Side-chain edits in a nanobody directed at a DsrE family protein

The surface considered here is a helical patch of a DsrE family protein, where acidic side chains and arginines lie among small and aliphatic residues. All structures and outcomes are computed rather than measured, with each effect judged by comparing modelled interfaces.

Target sequence: MSSKLLVIIASGERETARTGLMYARNALRNGWMEDVKVVFFGPSESLVVEDDEVAGMARDVALAGESFACKAISDREGLSEGIGRLGVKVEYVGSIISNLIKDGYAPMVW

Starting nanobody: QVQLVQSGGGLVQAGGSLRLSCAASVRNFRFSFMGWYRQAPGKQRELVADILSDGRTVYADSGKGRFTISRDNAKNTVYLQMNRLKPEDTAVYYCHALRLRKPPIDAWGQGTQVTVSS

Predicted starting complex, target first:
């Protein structure tokens, strides 16, 4: 049973993204899991720079643990600077996600 | 274009307090984040605190419990109250303001020296 968590925030729907980020933040701050990685991958990459509350939650998560966003999407949409300013690492995430899953991180998608 | 003007810094004895202020030169922007970073000699610039336009705050561990950030959106001004200062708080403090969209803008103040003597 894995104690390592991969939280993928894909949704551009505000309340869905907020819920996933709230869980990730709490898991990081309370030590509920051995490790928590967060990946923004999809419409959430626009949401995270467009909604100040979601931006603040992403910042909080990025300060507490390691977070990534998909470089391909963020560059194409002109979001990379804003996402990077949150403390989120802008990287090509396909291999990152795959390697984390291979390393025993349990994925969940929001 | 966007300028951030800092005030407040200086020399203070350990245990003392300082209040830093930083005002944006423009009024037609709402910044998503305003905040403070610091850089000690030989070290990288590090976050101290951020505050969102809605008042939510993010603090780095180094000043948590001693530092308080606040902002006045009408004046585009951010404040850092630093209490129980320690010599290790000695650094140049930089104001930062970030607008994340329409268009994104990343602006820095000129820097203010804070020196805490023992």
């Amino acid at each position: 049973m894995s104690s390592k968590l991969l939280v993928i925030i894909a949704s551009g729907e505000r309340e869905t993204a907020r819920t996933g980020l709230m869980y990730a933040r709490n898991a990081l701050r309370n030590g509920w899991m051995e490790d928590v990685k967060v990946v923004f991958f999809g419409p959430s990459e626009s949401l995270v720079v467009e909604d100040d509350e979601v931006a603040g939650m992403a910042r909080d998560v990025a300060l507490a643990g390691e977070s990534f966003a998909c470089k391909a999407i963020s560059d194409r949409e002109g979001l990379s600077e804003g996402i990077g300013r949150l403390g989120v690492k802008v990287e090509y995430v396909g291999s990152i996600i795959s390697n984390l899953i291979k390393d025993g991180y349990a994925p969940m998608v929001w | 274009q966007v300028q951030l003007v800092q005030s407040g810094g200086g020399l203070v004895q350990a245990g003392g307090s300082l209040r830093l202020s930083c005002a944006a030169s423009v009024r037609n922007f709402r910044f998503s984040f305003m905040g403070w970073y610091r850089q000690a000699p030989g070290k990288q610039r590090e976050l101290v605190a951020d505050i969102l336009s809605d008042g939510r705050t993010v603090y780095a561990d180094s000043g948590k419990g001693r530092f308080t950030i606040s902002r006045d959106n009408a004046k585009n001004t951010v404040y850092l109250q630093m209490n129980r200062l320690k010599p290790e708080d000695t650094a140049v403090y930089y104001c930062h303001a970030l607008r994340l969209r329409k268009p994104p803008i990343d602006a820095w103040g000129q820097g203010t020296q804070v020196t805490v003597s023992s």

Numbering is sequential along each chain and follows no antibody scheme. Each trial edits the baseline, the best nanobody so far.

In trial 1, F33Y+L98V gives a poorer predicted binder than the starting design. The edits add a hydroxyl in CDR1 and shorten a side chain in CDR3, the first and third binding loops. Neither design is placed reliably on the target, so contacts cannot explain the difference.

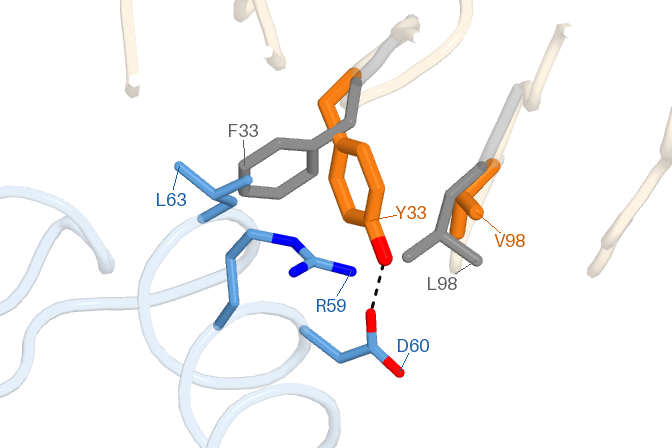
F33Y+L98V near target R59, D60 and L63, with old side chains gray, new ones orange and target residues blue. These views use one predicted model apiece and draw its polar contacts as dashes; the text follows the consensus of the predictions, so the two can differ.

Trial 2, V58I+K102R, yields a far better predicted binder and becomes the baseline. Where placement was uncertain, there is now a defined interface: I58 in CDR2 rests against target D60 and L63, and R102 in CDR3 forms a salt bridge with target D52. The added methyl group and arginine's broader charged tip could each help.

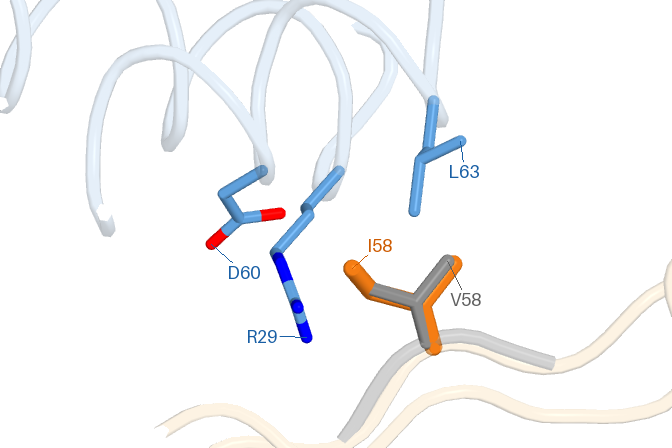
V58I beside target R29, D60 and L63.

With F33L+R101L, trial 3 is a far poorer predicted binder. In the baseline, F33 covers target A55, G56, R59 and L86, while R101 hydrogen-bonds to the backbone of target E50 and pairs with target D52. The variant has no dependable placement, perhaps because leucine supplies neither the broad ring nor the charge.

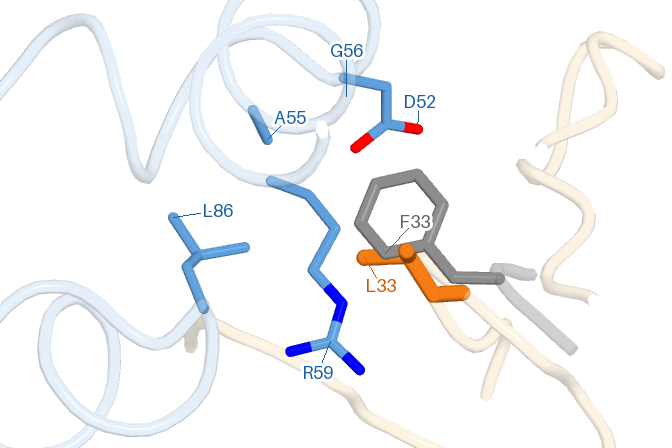
F33L among target D52, A55, G56, R59 and L86.

Trial 4 makes R30T+R101K, and the result is a much poorer predicted binder. Binder position 30 has no stable contact before or after. K101 keeps the charge but only grazes target V49, E50 and D52, suggesting that arginine's reach and hydrogen bonding matter. The nanobody also shifts, and its L52 leaves target R59 and D60.

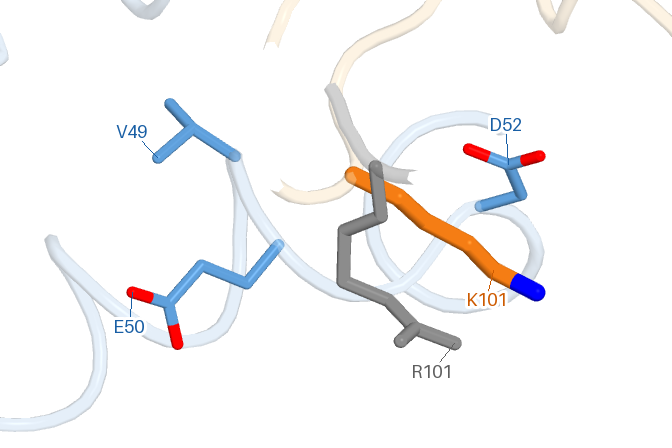
R101K near target V49, E50 and D52.

L52P+D106S, in trial 5, produces a far poorer predicted binder. Baseline L52 lies against target G56, R59 and D60, and D106 forms a salt bridge with target R85. The variant finds no clear position. Proline may distort CDR2, and serine cannot replace the negative charge.

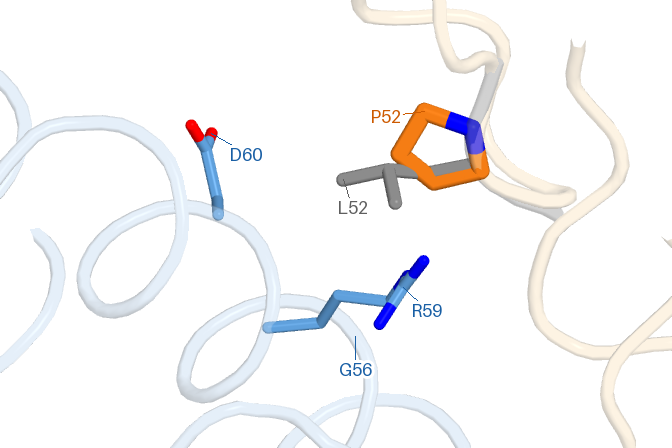
L52P beside target G56, R59 and D60.

In trial 6, L98F+R102Y makes a much poorer predicted binder. Binder L98 sits against target R59, R85 and L86, where a ring may be too bulky, and tyrosine at 102 gives up the charge that pairs with target D52. Either could explain why placement becomes uncertain.

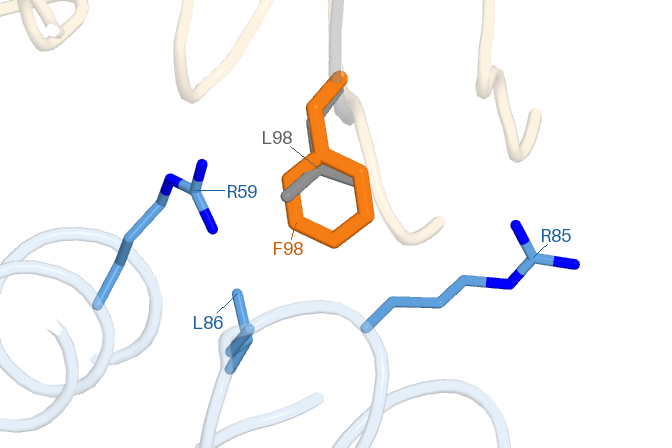
L98F among target R59, R85 and L86.

The trial 7 variant, L98E+R101T, is a far poorer predicted binder. It has no reliable orientation. Glutamate might seem suited to target R59 and R85, but it replaces a leucine that also touches target L86. Threonine, meanwhile, lacks the length and charge with which R101 engages target E50 and D52.

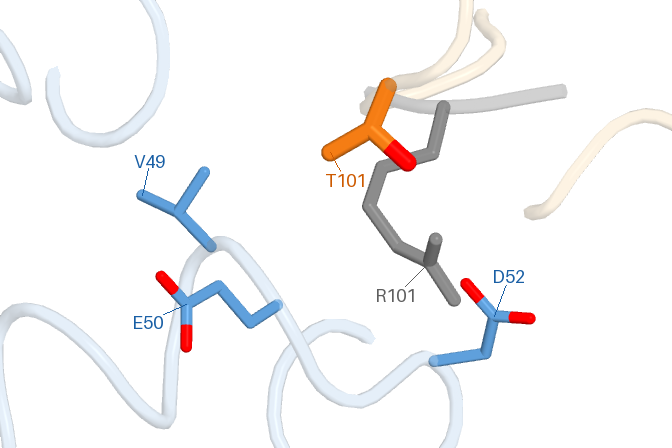
R101T near target V49, E50 and D52.

Trial 8 introduces D50R+L52S and gives a much poorer predicted binder. Binder D50 forms a salt bridge with target R59, so arginine there would probably be repelled. Serine also removes most of the surface that L52 presents to target G56, R59 and D60. No convincing complex emerges.

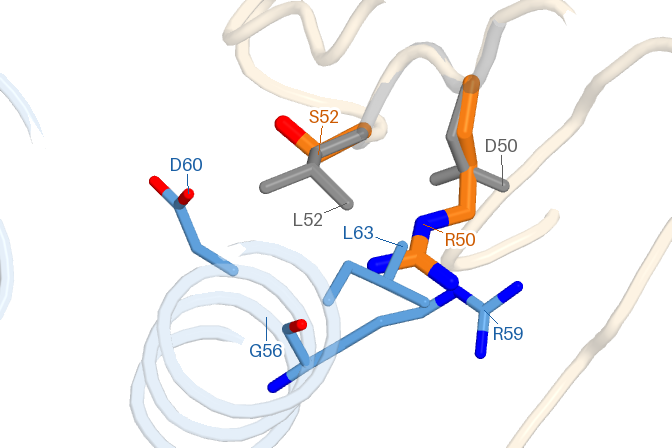
D50R+L52S facing target G56, R59, D60 and L63.

R56Q+L100I makes trial 9 a poorer predicted binder. Binder R56 lies near the like charges of target R25 and R29 but pairs with target D60. Q56 trades both features for a hydrogen bond to target R25. I100 keeps the contacts with target G82 and L86 and adds V49. Losses may outweigh these gains, since binder L52 also sheds packing and R101 loses its bridge to target D52.

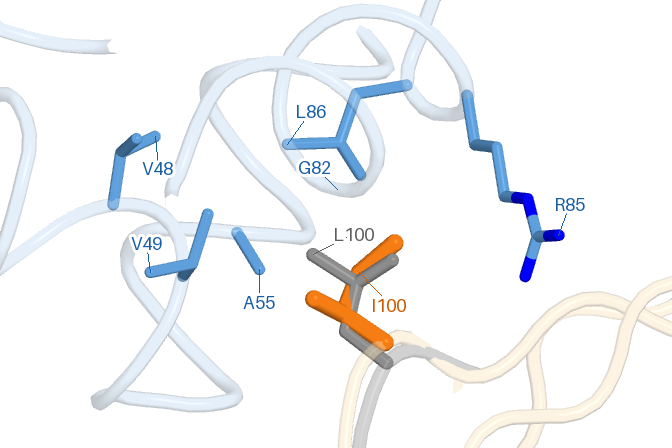
L100I among target V49, A55, G82 and L86.

Trial 10, R101K+R102P, results in a far poorer predicted binder. Both baseline arginines form salt bridges with target D52, and without them the nanobody is not placed reliably. Lysine offers fewer hydrogen bonds, and proline may reshape the loop as well as removing a charge.

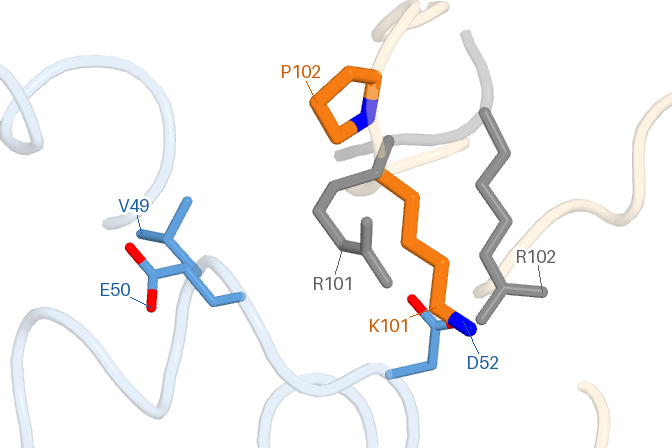
R101K+R102P near target V49, E50 and D52.

In trial 11, L52T+R56Y gives a far better predicted binder, and both edits are carried forward. Y56 hydrogen-bonds to target R25 and D60 and lies over G56, M57 and D60, plausibly filling the site without arginine's repulsion. Binder position 52 leaves target G56, R59 and D60 for D52. The nanobody shifts, giving up packing on target L63, while its R30 gains a salt bridge and its S32 and S53 gain hydrogen bonds, all with target D52.

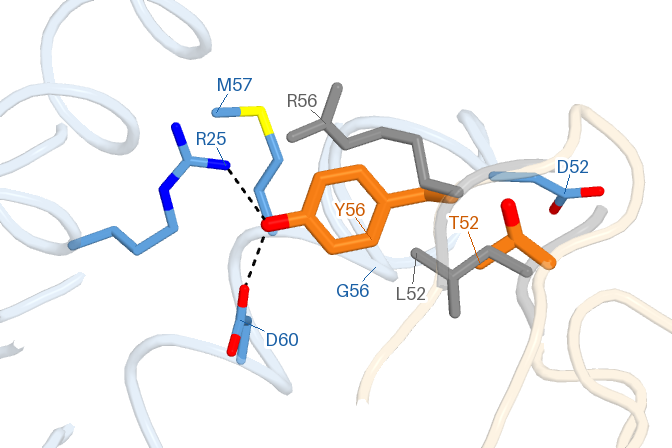
L52T+R56Y with target R25, D52, G56, M57 and D60.

Against this baseline, L98Q+L100Y in trial 12 is a much poorer predicted binder. Q98 still touches target R85 and adds a hydrogen bond to R59. Y100 retains target V49, G82 and L86, reaches A55 and hydrogen-bonds to D52. Binder Y37 loses its hydrogen bond to target R59, but the contacts do not readily explain so large a decline.

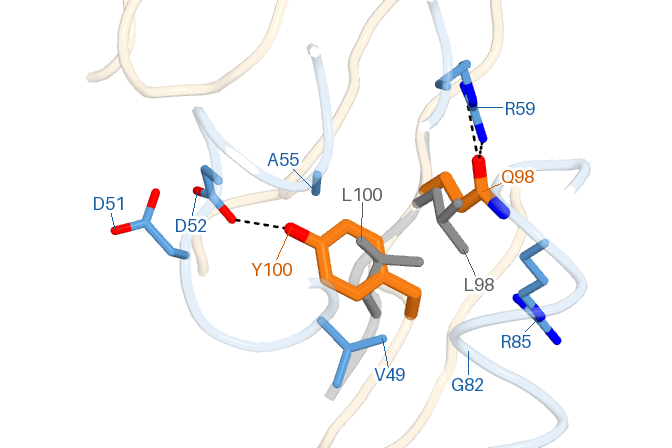
L98Q+L100Y among target V49, D52, A55, R59, G82 and R85.

Trial 13 combines S32Y+Y56F into a far poorer predicted binder. Y32 loses the serine's hydrogen bond to target D52. F56 touches target R25, R29 and D60 but lacks the hydroxyl that bonded to R25 and D60. Binder R30, T52 and S53 also disengage from target D52, suggesting that this polar network is worth more than the packing regained on target L63.

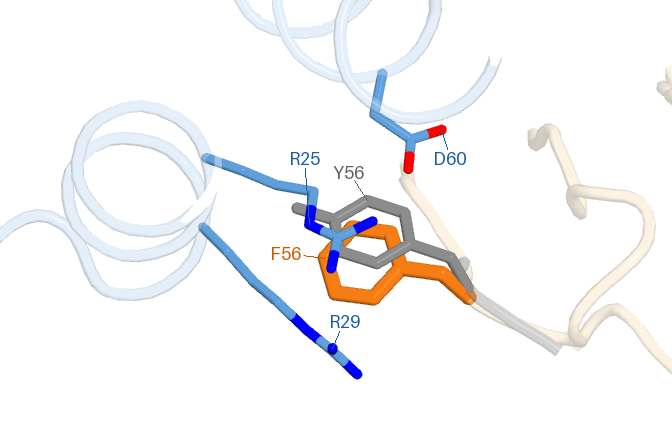
Y56F beside target R25, R29 and D60.

With T52Y+D106Y, trial 14 yields a much poorer predicted binder. Its placement is unresolved. Tyrosine may crowd the spot where T52 meets target D52, and replacing D106 removes the salt bridge to target R85, as in trial 5.

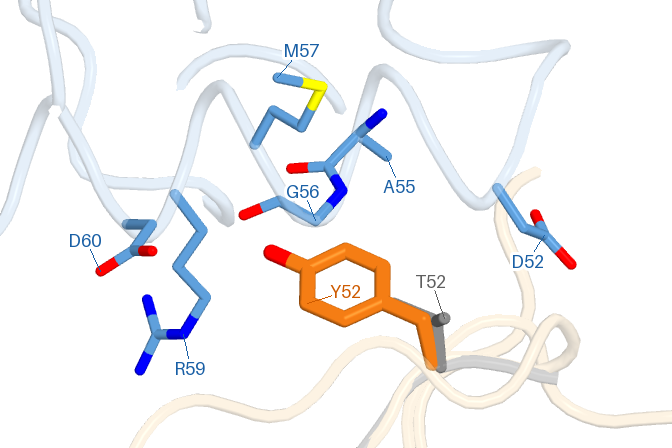
T52Y near target D52, A55, G56, R59 and D60.

F33T+I58L, in trial 15, leaves the nanobody a far poorer predicted binder. T33 only brushes target G56 and R59, whereas the ring also covered A55 and L86. Binder position 58 moves from target R59 and D60 to L63. The nanobody shifts and its R30, S32 and T52 release target D52, consistent with the original pair holding it in register.

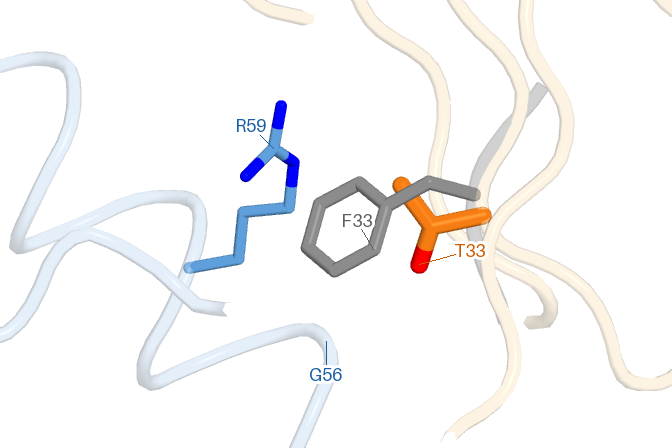
F33T facing target G56 and R59.

Trial 16, D54T+P104L, produces a better predicted binder, which becomes the baseline. Binder D54 lay close to the like charges of target D51 and E53. T54 keeps a hydrogen bond to target E53 and touches both D52 and E53, presumably with less repulsion. L104 retains proline's contacts with target E81 and R85, though not G82. The gain comes despite binder R102 losing its links to target E50 and the E77 backbone.

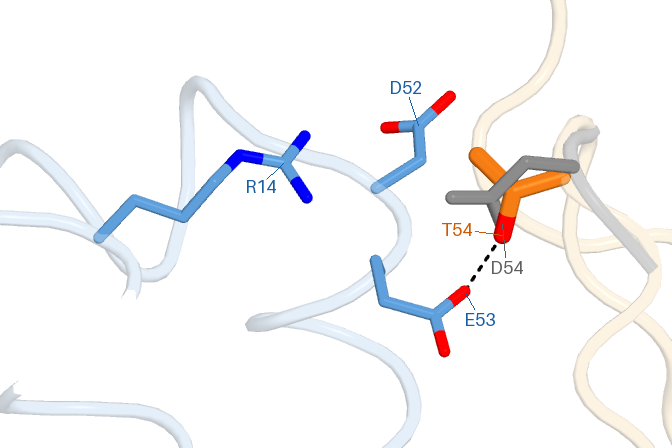
D54T near target R14, D52 and E53.

In trial 17, S53T+L104I gives a far poorer predicted binder. Baseline S53 hydrogen-bonds to target D52, and L104 lies against target E81 and R85, but the variant cannot be placed with confidence. Both edits look conservative, yet each adds a branch next to the backbone that these loops may not accommodate.

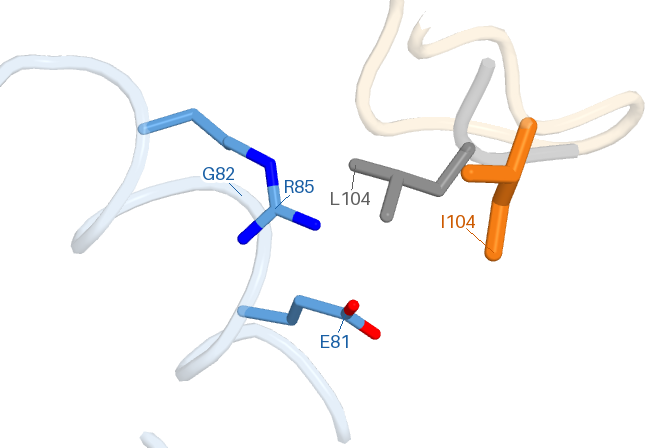
L104I beside target E81, G82 and R85.

R30N+Y56R makes trial 18 a poorer predicted binder. N30 loses the salt bridge to target D52. R56 still covers target G56 and M57 and pairs with E53, but it gives up the hydrogen bond to D60 and brings a positive charge near R25. A restored bridge from binder R101 to target D52 apparently does not compensate.

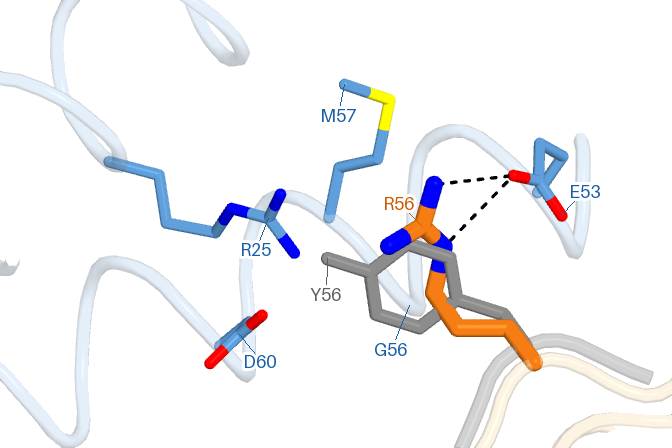
Y56R among target R25, E53, G56, M57 and D60.

The best design overall is that of trial 16, carrying L52T+D54T+R56Y+V58I+K102R+P104L. It is a far better predicted binder than the start, and its interface is modelled with confidence.

Final nanobody: QVQLVQSGGGLVQAGGSLRLSCAASVRNFRFSFMGWYRQAPGKQRELVADITSTGYTIYADSGKGRFTISRDNAKNTVYLQMNRLKPEDTAVYYCHALRLRRPLIDAWGQGTQVTVSS

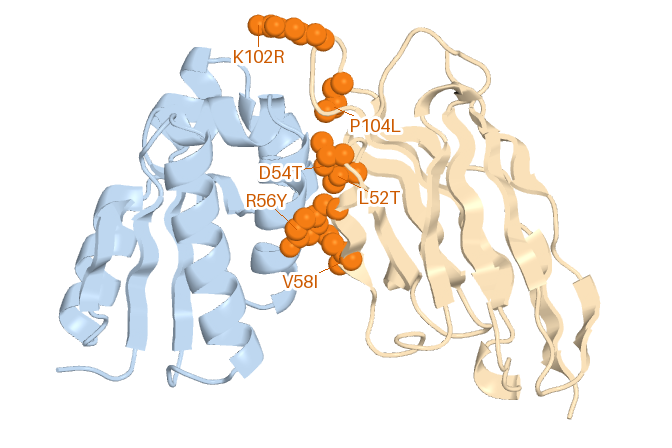
The final complex, with the target pale blue, the binder pale orange and side chains that differ from the start as orange spheres.

Because every trial pairs two edits, preferences at single positions are inferences. Around target D52 and E53, the predictions favor a positive binder R30 with small hydroxyl-bearing side chains at S32, T52, S53 and T54. They favor aromatic rings over the small residues of that helix: binder F33 on target A55 and G56, and binder Y56 on target G56 and M57, with a hydrogen bond to D60. Aliphatic side chains complete the packing, with binder I58 on target R59, D60 and L63, L100 on target V49, G82 and L86, and L98 and L104 against target R85. Complementary charges pair binder D50 with target R59, which binder Y37 also hydrogen-bonds, D106 with target R85, and R101 with target E50.

The predictions disfavor designs that remove these salt bridges, shrink binder F33, put large rings at binder positions 32, 52, 98 or 100, or introduce proline at 52 or 102. They also argue against like charges across the interface, as with an acid at binder position 54 or an arginine at 50 or 56.